Researcher: The binder covers a patch of strands and adjoining loops on a DUF306 domain-containing protein from Odoribacteraceae, where arginines lie among aromatic and methionine side chains.

The target is: MKTILFLILIGLGVTACNSSRNIVKLTGVKWVLEKLDGKPLQMKENGNKVYIHFNDTEKRADGMAGCNRFFGGYELDGKTLKFSQMGSTRMACPDMEVESAFFKMLENTDRFEIKDHTLLLMNRNQVLAEFKSEPLKEK

The starting minibinder, 77 residues long, is: GSPLTRTFTVVVPKGTPKSEVYEFIYEHVEEQMEELGRDKARAVVVRRRVEGNKVYYDVEAVFEADVPLEVEIPPNQ

Structure prediction before any mutation:
């Protein structure tokens, strides 16, 4: 008697739903810097933040790098991300070393990844900076 | 109300289109209006300087008062 037909139905209802939930896009989100060159960002309390925002329509990035505002162009092609034509206000700030390192990091960026609410800016295999998305402000 | 005057400098790489710099100045002044509680501003690029590979835009902005008349002290107080 043939008693050994175990049909193992391995349902592949596994991943299709969980992998495509891109809750946070690169654009239209305020990305607050958490780590730079693998080190947690240390800023003065209640002071300036370091953040970047990407505008999709004009392909422009803008934000704060301490107490100075900045802007510039960016180009996207798949996972490739490059910044160009970066300008800023110019004033002396308590965190000028952070500001300089931030702009240097932007210069060196050639790709990005987004995982949940975290943005990684990278050069080849190296993570240069980690950002956390900030919730939209109330009106 | 009393106008407020602020100055700032924008530094960009040589070759940055002026229109992009002016848009940035406009956006910066709008944010300053919000921080200062003012609803009118004028901004003027008073000087544009090219130094090496960078261009400097010196900007002067004047912000008009946003104080309602009822907060003024009457003349007899």
């Amino acid at each position: 008697m043939k008693t050994i037909l175990f049909l193992i139905l391995i349902g592949l209802g596994v991943t299709a739903c969980n992998s495509s939930r891109n809750i946070v896009k690169l654009t239209g989100v305020k990305w607050v810097l958490e780590k730079l060159d693998g080190k947690p960002l240390q800023m003065k309390e209640n002071g300036n933040k370091v953040y970047i925002h990407f505008n999709d329509t004009e392909k422009r990035a803008d934000g704060m790098a301490g107490c100075n505002r900045f802007f510039g162009g960016y180009e996207l092609d798949g996972k490739t991300l490059k910044f160009s034509q970066m300008g800023s206000t110019r004033m002396a700030c308590p965190d000028m070393e952070v500001e300089s390192a931030f702009f240097k990091m932007l210069e060196n960026t050639d790709r990005f990844e987004i995982k949940d609410h975290t943005l990684l800016l990278m050069n080849r295999n190296q993570v240069l900076a980690e950002f956390k998305s900030e919730p939209l402000k109330e009106k | 109300g009393s106008p407020l005057t602020r100055t700032f400098t924008v530094v960009v790489p040589k070759g940055t289109p002026k229109s992009e710099v002016y848009e940035f100045i406009y956006e910066h002044v709008e944010e300053q209006m919000e921080e200062l509680g003012r609803d009118k501003a004028r901004a003027v690029v008073v000087r544009r300087r090219v130094e090496g590979n960078k261009v400097y835009y010196d900007v002067e902005a004047v912000f008009e008062a946003d104080v309602p008349l009822e907060v003024e002290i009457p003349p007899n107080q």

How do they meet?

Modeller: Every structure and outcome here is computed, and none has been tested experimentally. In the binder's first strand, T9 and V11 form backbone hydrogen bonds with target R90 and S88. From its first helix, F24 and H28 rest on target R69 and T89, and E31 forms a salt bridge with that arginine. Each design is compared with the template, the best design so far, which begins as this one.

Researcher: What's the predicted effect of V10→H, F24→V and Y56→Q on binding?

Modeller: Negative, strongly. In the template, V10 grazes the target, F24 covers target R69, F70, F71 and T89, and Y56, in the third strand, leans on target R90. The new design has no reliable placement. Losing aromatic surface may matter, but the mutations can't be judged separately.

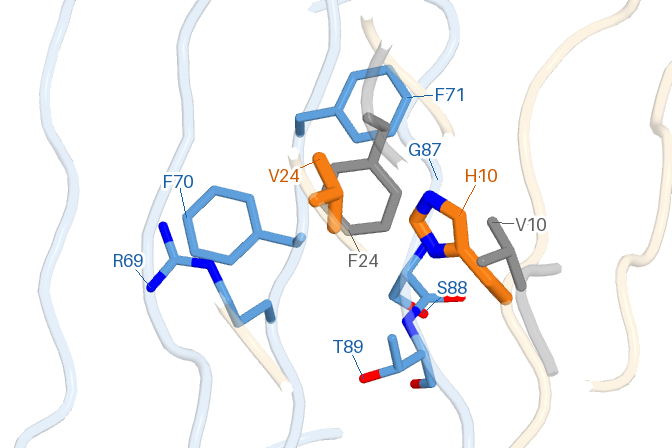
F24→V and V10→H near target R69, F71, S88 and T89, with old side chains gray, new ones orange and target residues blue. Dashes in these pictures mark polar contacts in a single prediction; only those that persist from model to model count as bonds in the text.

Researcher: Weaker or stronger: the binder with E64→N?

Modeller: Weaker, by prediction. Binder E64 sits in the third strand and makes no lasting contact with the target, yet with asparagine the binding arrangement becomes uncertain. The contacts don't explain this loss.

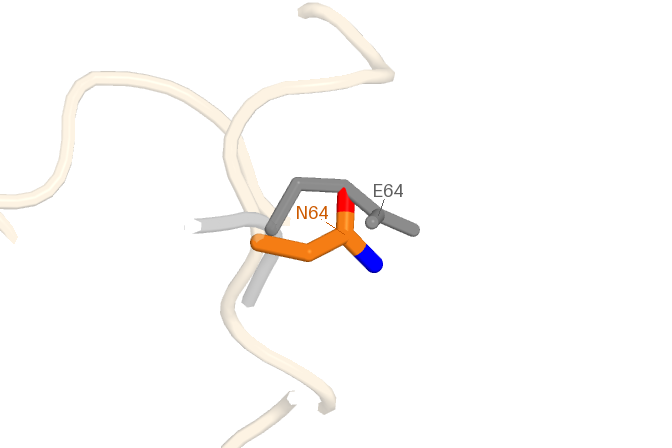
E64→N, with the variant laid onto the earlier pose and no target residue close enough to draw.

Researcher: What's F24→I likely to do to binding?

Modeller: Likely diminish it, the predictions say. The phenylalanine spreads across target R69, F70, F71 and T89, whereas the isoleucine design can't be placed with confidence. A smaller, branched side chain probably substitutes poorly for a flat ring there.

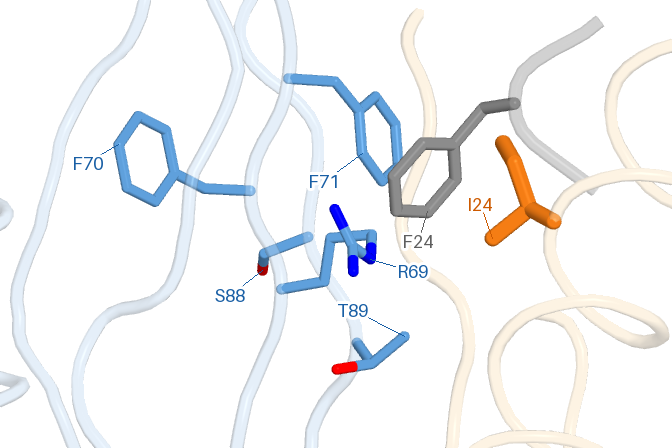
F24→I beside target R69, F70, F71, S88 and T89.

Researcher: What's the computed effect of H28→F?

Modeller: Positive, and this design becomes the template. F28 keeps histidine's packing on target R69 and T89 and also reaches M91. Binder F8 and Q32 join it on that methionine, and F8 meets target T89 too. Binder V12 leaves target G87, and binder E23 no longer sits near the like charge of target E58. The more hydrophobic ring seems to organize a cluster around the methionine.

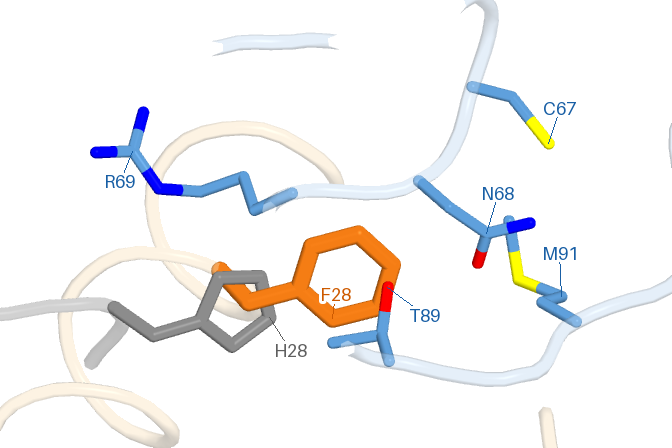
H28→F among target C67, N68, R69, T89 and M91.

Researcher: Is the binder weaker or stronger with V11→F and F28→M?

Modeller: Much weaker, as modelled. V11 pairs its backbone with target S88 and lies against R90, while F28 spans target R69, T89 and M91. No dependable complex emerges with both replaced. A flexible methionine may not fill the ring's role, though the added bulk at binder position 11 could also be responsible.

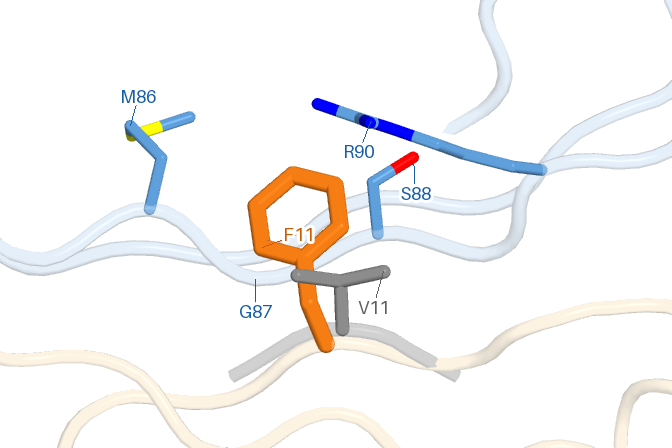
V11→F next to target M86, G87, S88 and R90.

Researcher: What is P13→I expected to do to binding?

Modeller: Diminish it greatly. P13, in the first strand, nestles against target Q85 and M86. Isoleucine keeps only Q85, and binder Q32 slips off target M91. Proline restricts the backbone, so its ring may both fit this target loop and hold the strand in a useful shape.

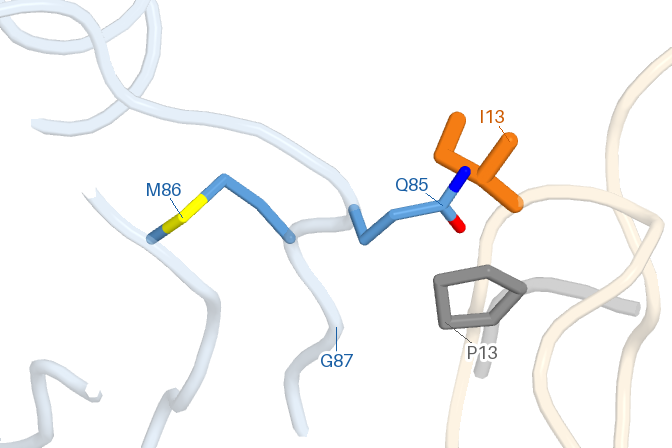
P13→I beside target Q85, M86 and G87.

Researcher: How do V11→T and R38→L affect predicted binding?

Modeller: Negatively. T11 preserves the backbone hydrogen bond to target S88 but loses valine's packing on R90. Binder position 38, in a loop, has no persistent target contact with either side chain. The lost packing is a plausible cause, although neither mutation is tried alone.

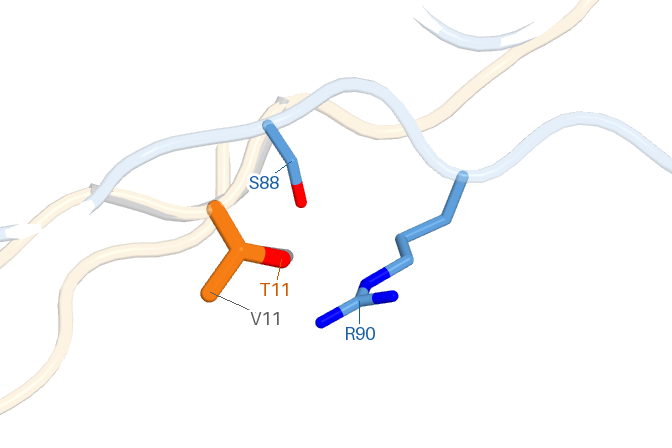
V11→T near target S88 and R90, with the old binder laid onto the new pose.

Researcher: Weaker or stronger with V11→E, V12→I and F24→E?

Modeller: Stronger in the prediction, and all three enter the template. E11 retains the backbone bond to target S88 and forms a salt bridge with R90, where valine only packs. I12 rests on target F71, as valine does. E24 gives up the ring's broad coverage, but still touches target F71 and forms a salt bridge with R69, which binder E27 now contacts too. Matching the target's arginines with acids may account for the gain.

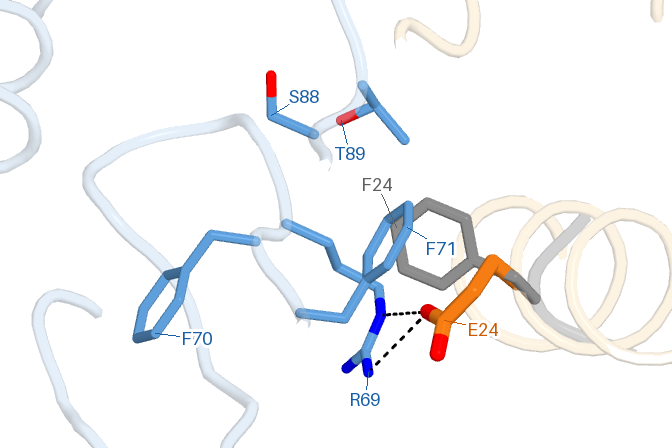
F24→E among target R69, F70, F71, S88 and T89.

Researcher: What's the reversal, E24→F alone, likely to do?

Modeller: Likely reduce modelled binding. The ring again covers target R69, F70, F71, S88 and T89, and binder E27 takes up a salt bridge with R69, but that apparently doesn't replace the one from E24. This isolates position 24: here glutamate is favored over phenylalanine despite covering less of the target.

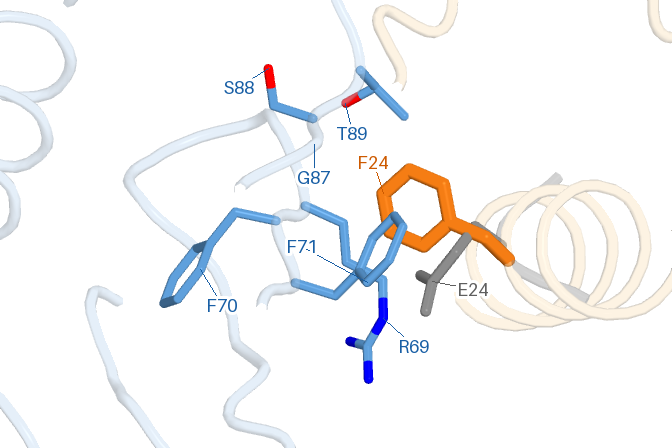
E24→F beside target R69, F70, F71, S88 and T89.

Researcher: What's the predicted effect of F8→P with K54→R?

Modeller: Negative. F8, in the first strand, packs against target T89 and M91, whereas proline only skims R90 and M91. In the third strand, R54 turns lysine's faint contact with target M86 into a hydrogen bond to its backbone. Binder R6 reaches target M91, but binder Q32 leaves it, and F28 leaves target N68. The new contacts seem insufficient to offset the disturbed cluster.

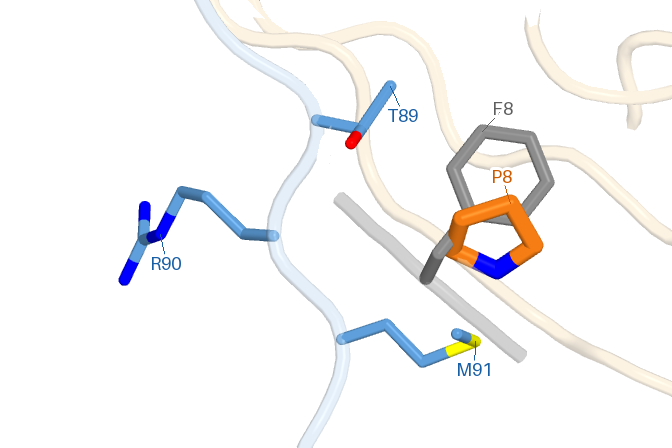
F8→P near target T89, R90 and M91.

Researcher: Is binding weaker or stronger with E24→Q, E27→Q and F28→E?

Modeller: Far weaker, as computed. Both glutamines hydrogen-bond to target R69, replacing the salt bridge of E24 and the packing of E27, and Q24 stays on target F71. E28 retains target T89 but loses N68, R69 and M91. Binder F8 also leaves target T89, and binder Q32 leaves M91. Charge pairing and hydrophobic packing suffer together, so either could contribute.

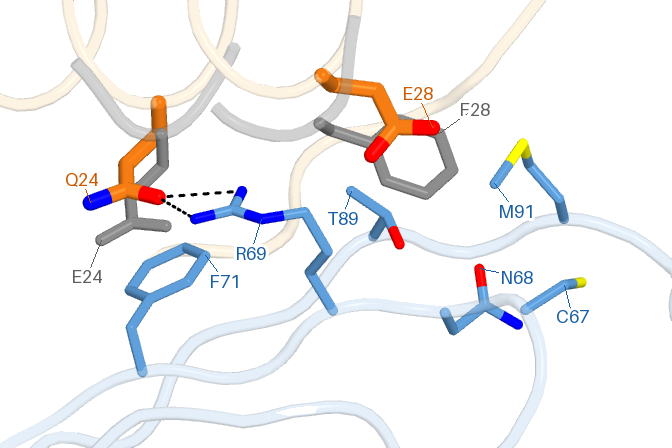
F28→E and E24→Q among target N68, R69, F71, T89 and M91.

Researcher: What's E31→D likely to do to binding?

Modeller: Likely nothing: the prediction is about the same, and the template keeps E31. That helix residue now lies against target M64, while the shorter aspartate only brushes target M64 and R69. This suggests that glutamate's packing there contributes little.

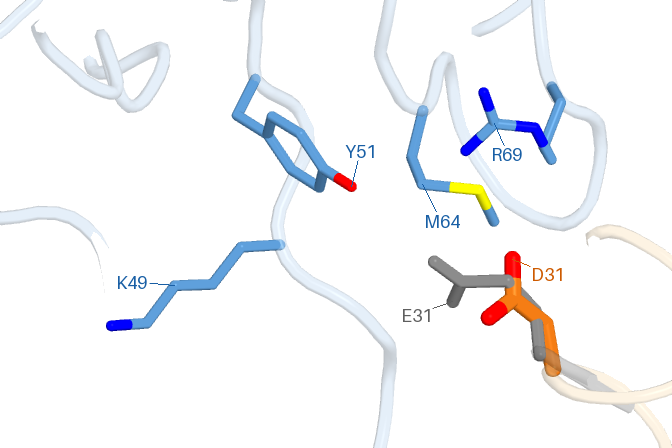
E31→D near target K49, Y51, M64 and R69.

Researcher: And the modelled effect of F28→H?

Modeller: Negative, by a wide margin. Histidine still packs against target T89 and M91, and even hydrogen-bonds to T89, but lacks phenylalanine's contacts with target N68 and R69. Phenylalanine is thus preferred in both directions of this swap. The site appears to value a nonpolar ring above an added hydrogen bond.

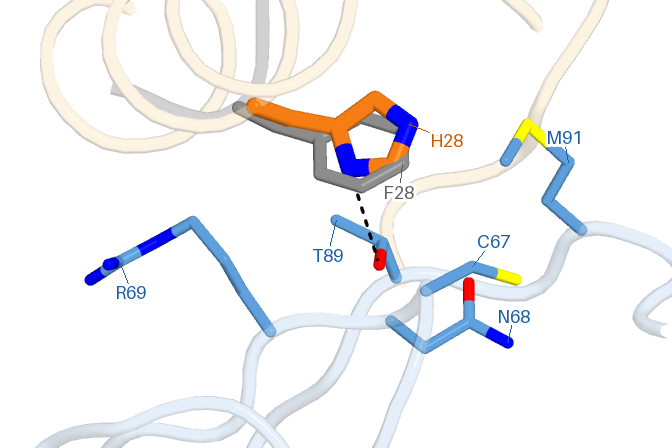
F28→H among target C67, N68, R69, T89 and M91.

Researcher: Weaker or stronger: the binder with E24→L?

Modeller: Predicted to be weaker. Leucine exchanges the salt bridge for packing on target R69, F71, S88 and T89, and binder T16 reaches F71. Binder E27 pairs with target R69 but also comes near the like charge of target D62. As with phenylalanine, broader hydrophobic contact seems a poor trade for the acid at position 24.

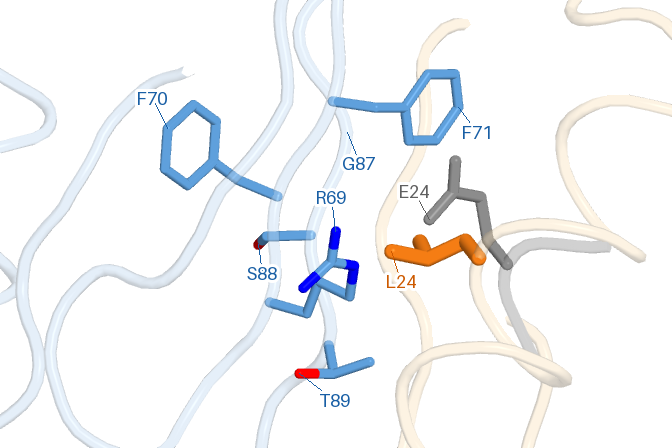
E24→L beside target R69, F70, F71, S88 and T89.

Researcher: What are F8→I, E20→I and F28→Y expected to do to binding?

Modeller: Diminish it sharply. In the template, F8 and F28 share target T89 and M91, and E20, on the helix, forms a salt bridge with target R60. The new design has no trustworthy pose. Isoleucine can't keep that charge pair, and both rings are altered, so the result doesn't show whether tyrosine alone would be tolerated.

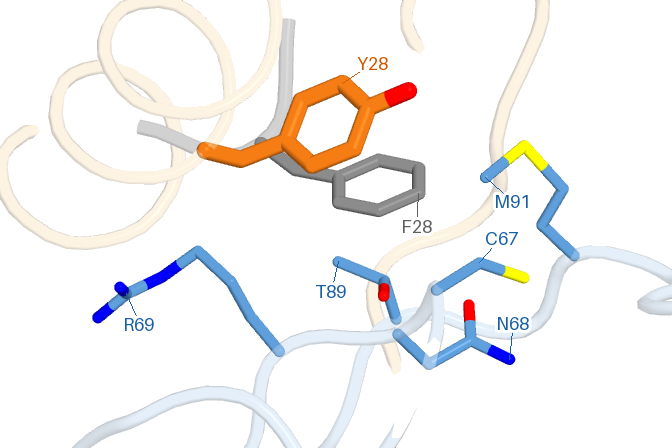
F28→Y among target C67, N68, R69, T89 and M91.

Researcher: What's the computed effect of F8→E, E24→W and Q32→L?

Modeller: Strongly negative. Binder F8 and Q32 both touch target M91 in the template, and E24 pairs with target R69. After the mutations, the binder's position is too uncertain to read contacts from. Putting a charge by the methionine while removing one by the arginine plausibly mismatches both areas.

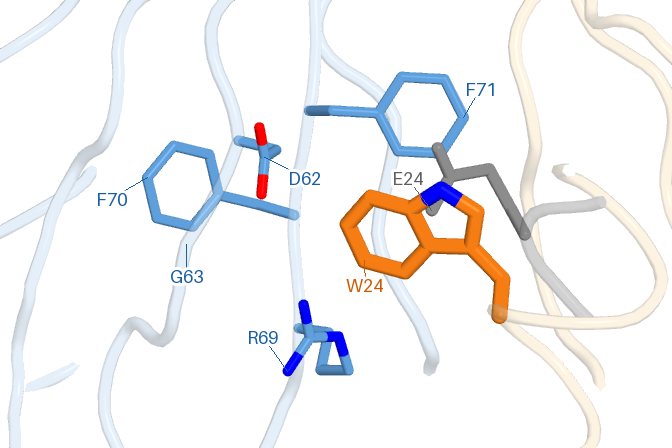
E24→W near target D62, G63, R69, F70 and F71.

Researcher: Weaker or stronger with I12→V and E31→F?

Modeller: Stronger, as predicted, and the template takes both. V12 stays on target F71, and F31 lies on target M64, as the glutamate does, while binder F8 loses target T89. An aromatic ring may suit methionine better than an acid does. But neither position changes partners and neither mutation is isolated, so the credit belongs to the pair.

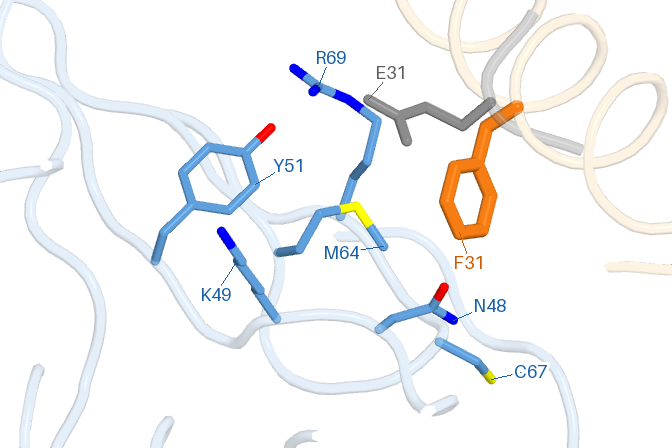
E31→F among target N48, K49, Y51, M64, C67 and R69.

Researcher: On this template, what's E24→F likely to do?

Modeller: Likely lower predicted binding. The ring spreads over target R69, F70, F71, S88 and T89, but the salt bridge goes and the binder shifts. Binder E27 loses target R69, and F28 loses target N68. Glutamate may help hold the helix where its neighbors can make their contacts.

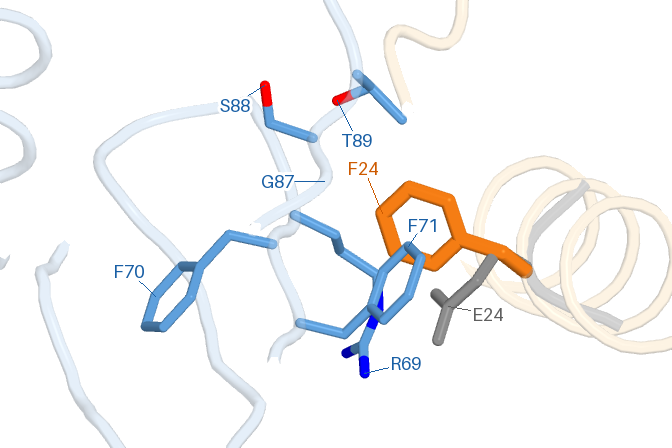
E24→F near target R69, F70, F71, S88 and T89, with the old binder laid onto the new pose.

Researcher: What's the modelled effect of E11→N, F28→E and E35→Y?

Modeller: Negative, heavily so. In the template, E11 bonds to the backbone of target S88 and pairs with R90, F28 covers target N68, R69, T89 and M91, and E35, on the helix, just grazes target N48. No convincing placement remains with these mutations. Losing both a salt bridge and the ring is a reasonable explanation, though their shares are unknown.

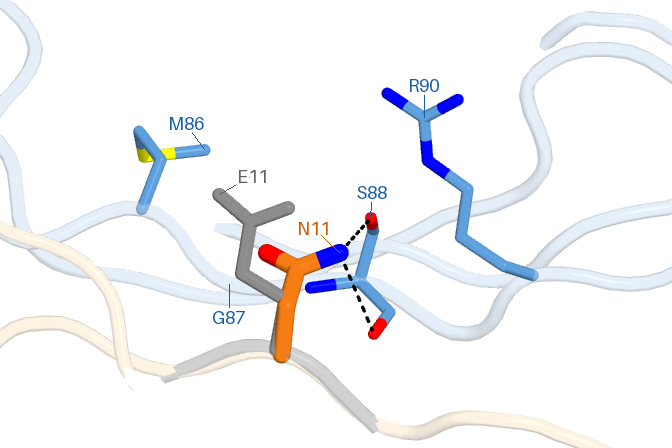
E11→N next to target M86, G87, S88 and R90.

Researcher: Which design comes out best overall?

Modeller: The one with V11→E, F24→E, H28→F and E31→F relative to the start, with position 12 back to valine. It is predicted to bind far better than the starting design, and its interface is modelled with confidence.

Its sequence is: GSPLTRTFTVEVPKGTPKSEVYEEIYEFVEFQMEELGRDKARAVVVRRRVEGNKVYYDVEAVFEADVPLEVEIPPNQ

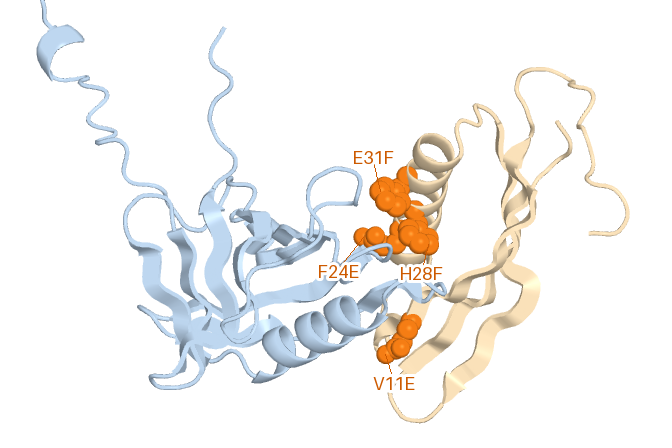
The whole final complex, with the target pale blue, the binder pale orange and side chains that differ from the start as orange spheres.

Researcher: So what does this target want from a binder?

Modeller: The predictions favor a strand that pairs with the target's backbone, beside a helix that offers acids to arginines and rings to methionines. On the strand, T9 and E11 hydrogen-bond to target R90 and S88, V12 rests on target F71, and P13 fits against target Q85 and M86. Binder K54 adds a hydrogen bond to the backbone of that methionine.

The clearest preferences, from single mutations, are proline at binder position 13, glutamate at 24 facing target R69, and phenylalanine at 28, which shares target M91 with binder F8 and Q32. The best design also sets E11 against target R90, E20 against target R60 and F31 on target M64, though the support for those comes from combined mutations.

The predictions disfavor trading the acid at 24 for hydrophobic bulk, putting a polar side chain at 28 and replacing P13 with isoleucine. Designs that replace F8 also fare worse, always alongside other changes. Here, side chains that match the local chemistry appear to count for more than those that simply touch more of the target.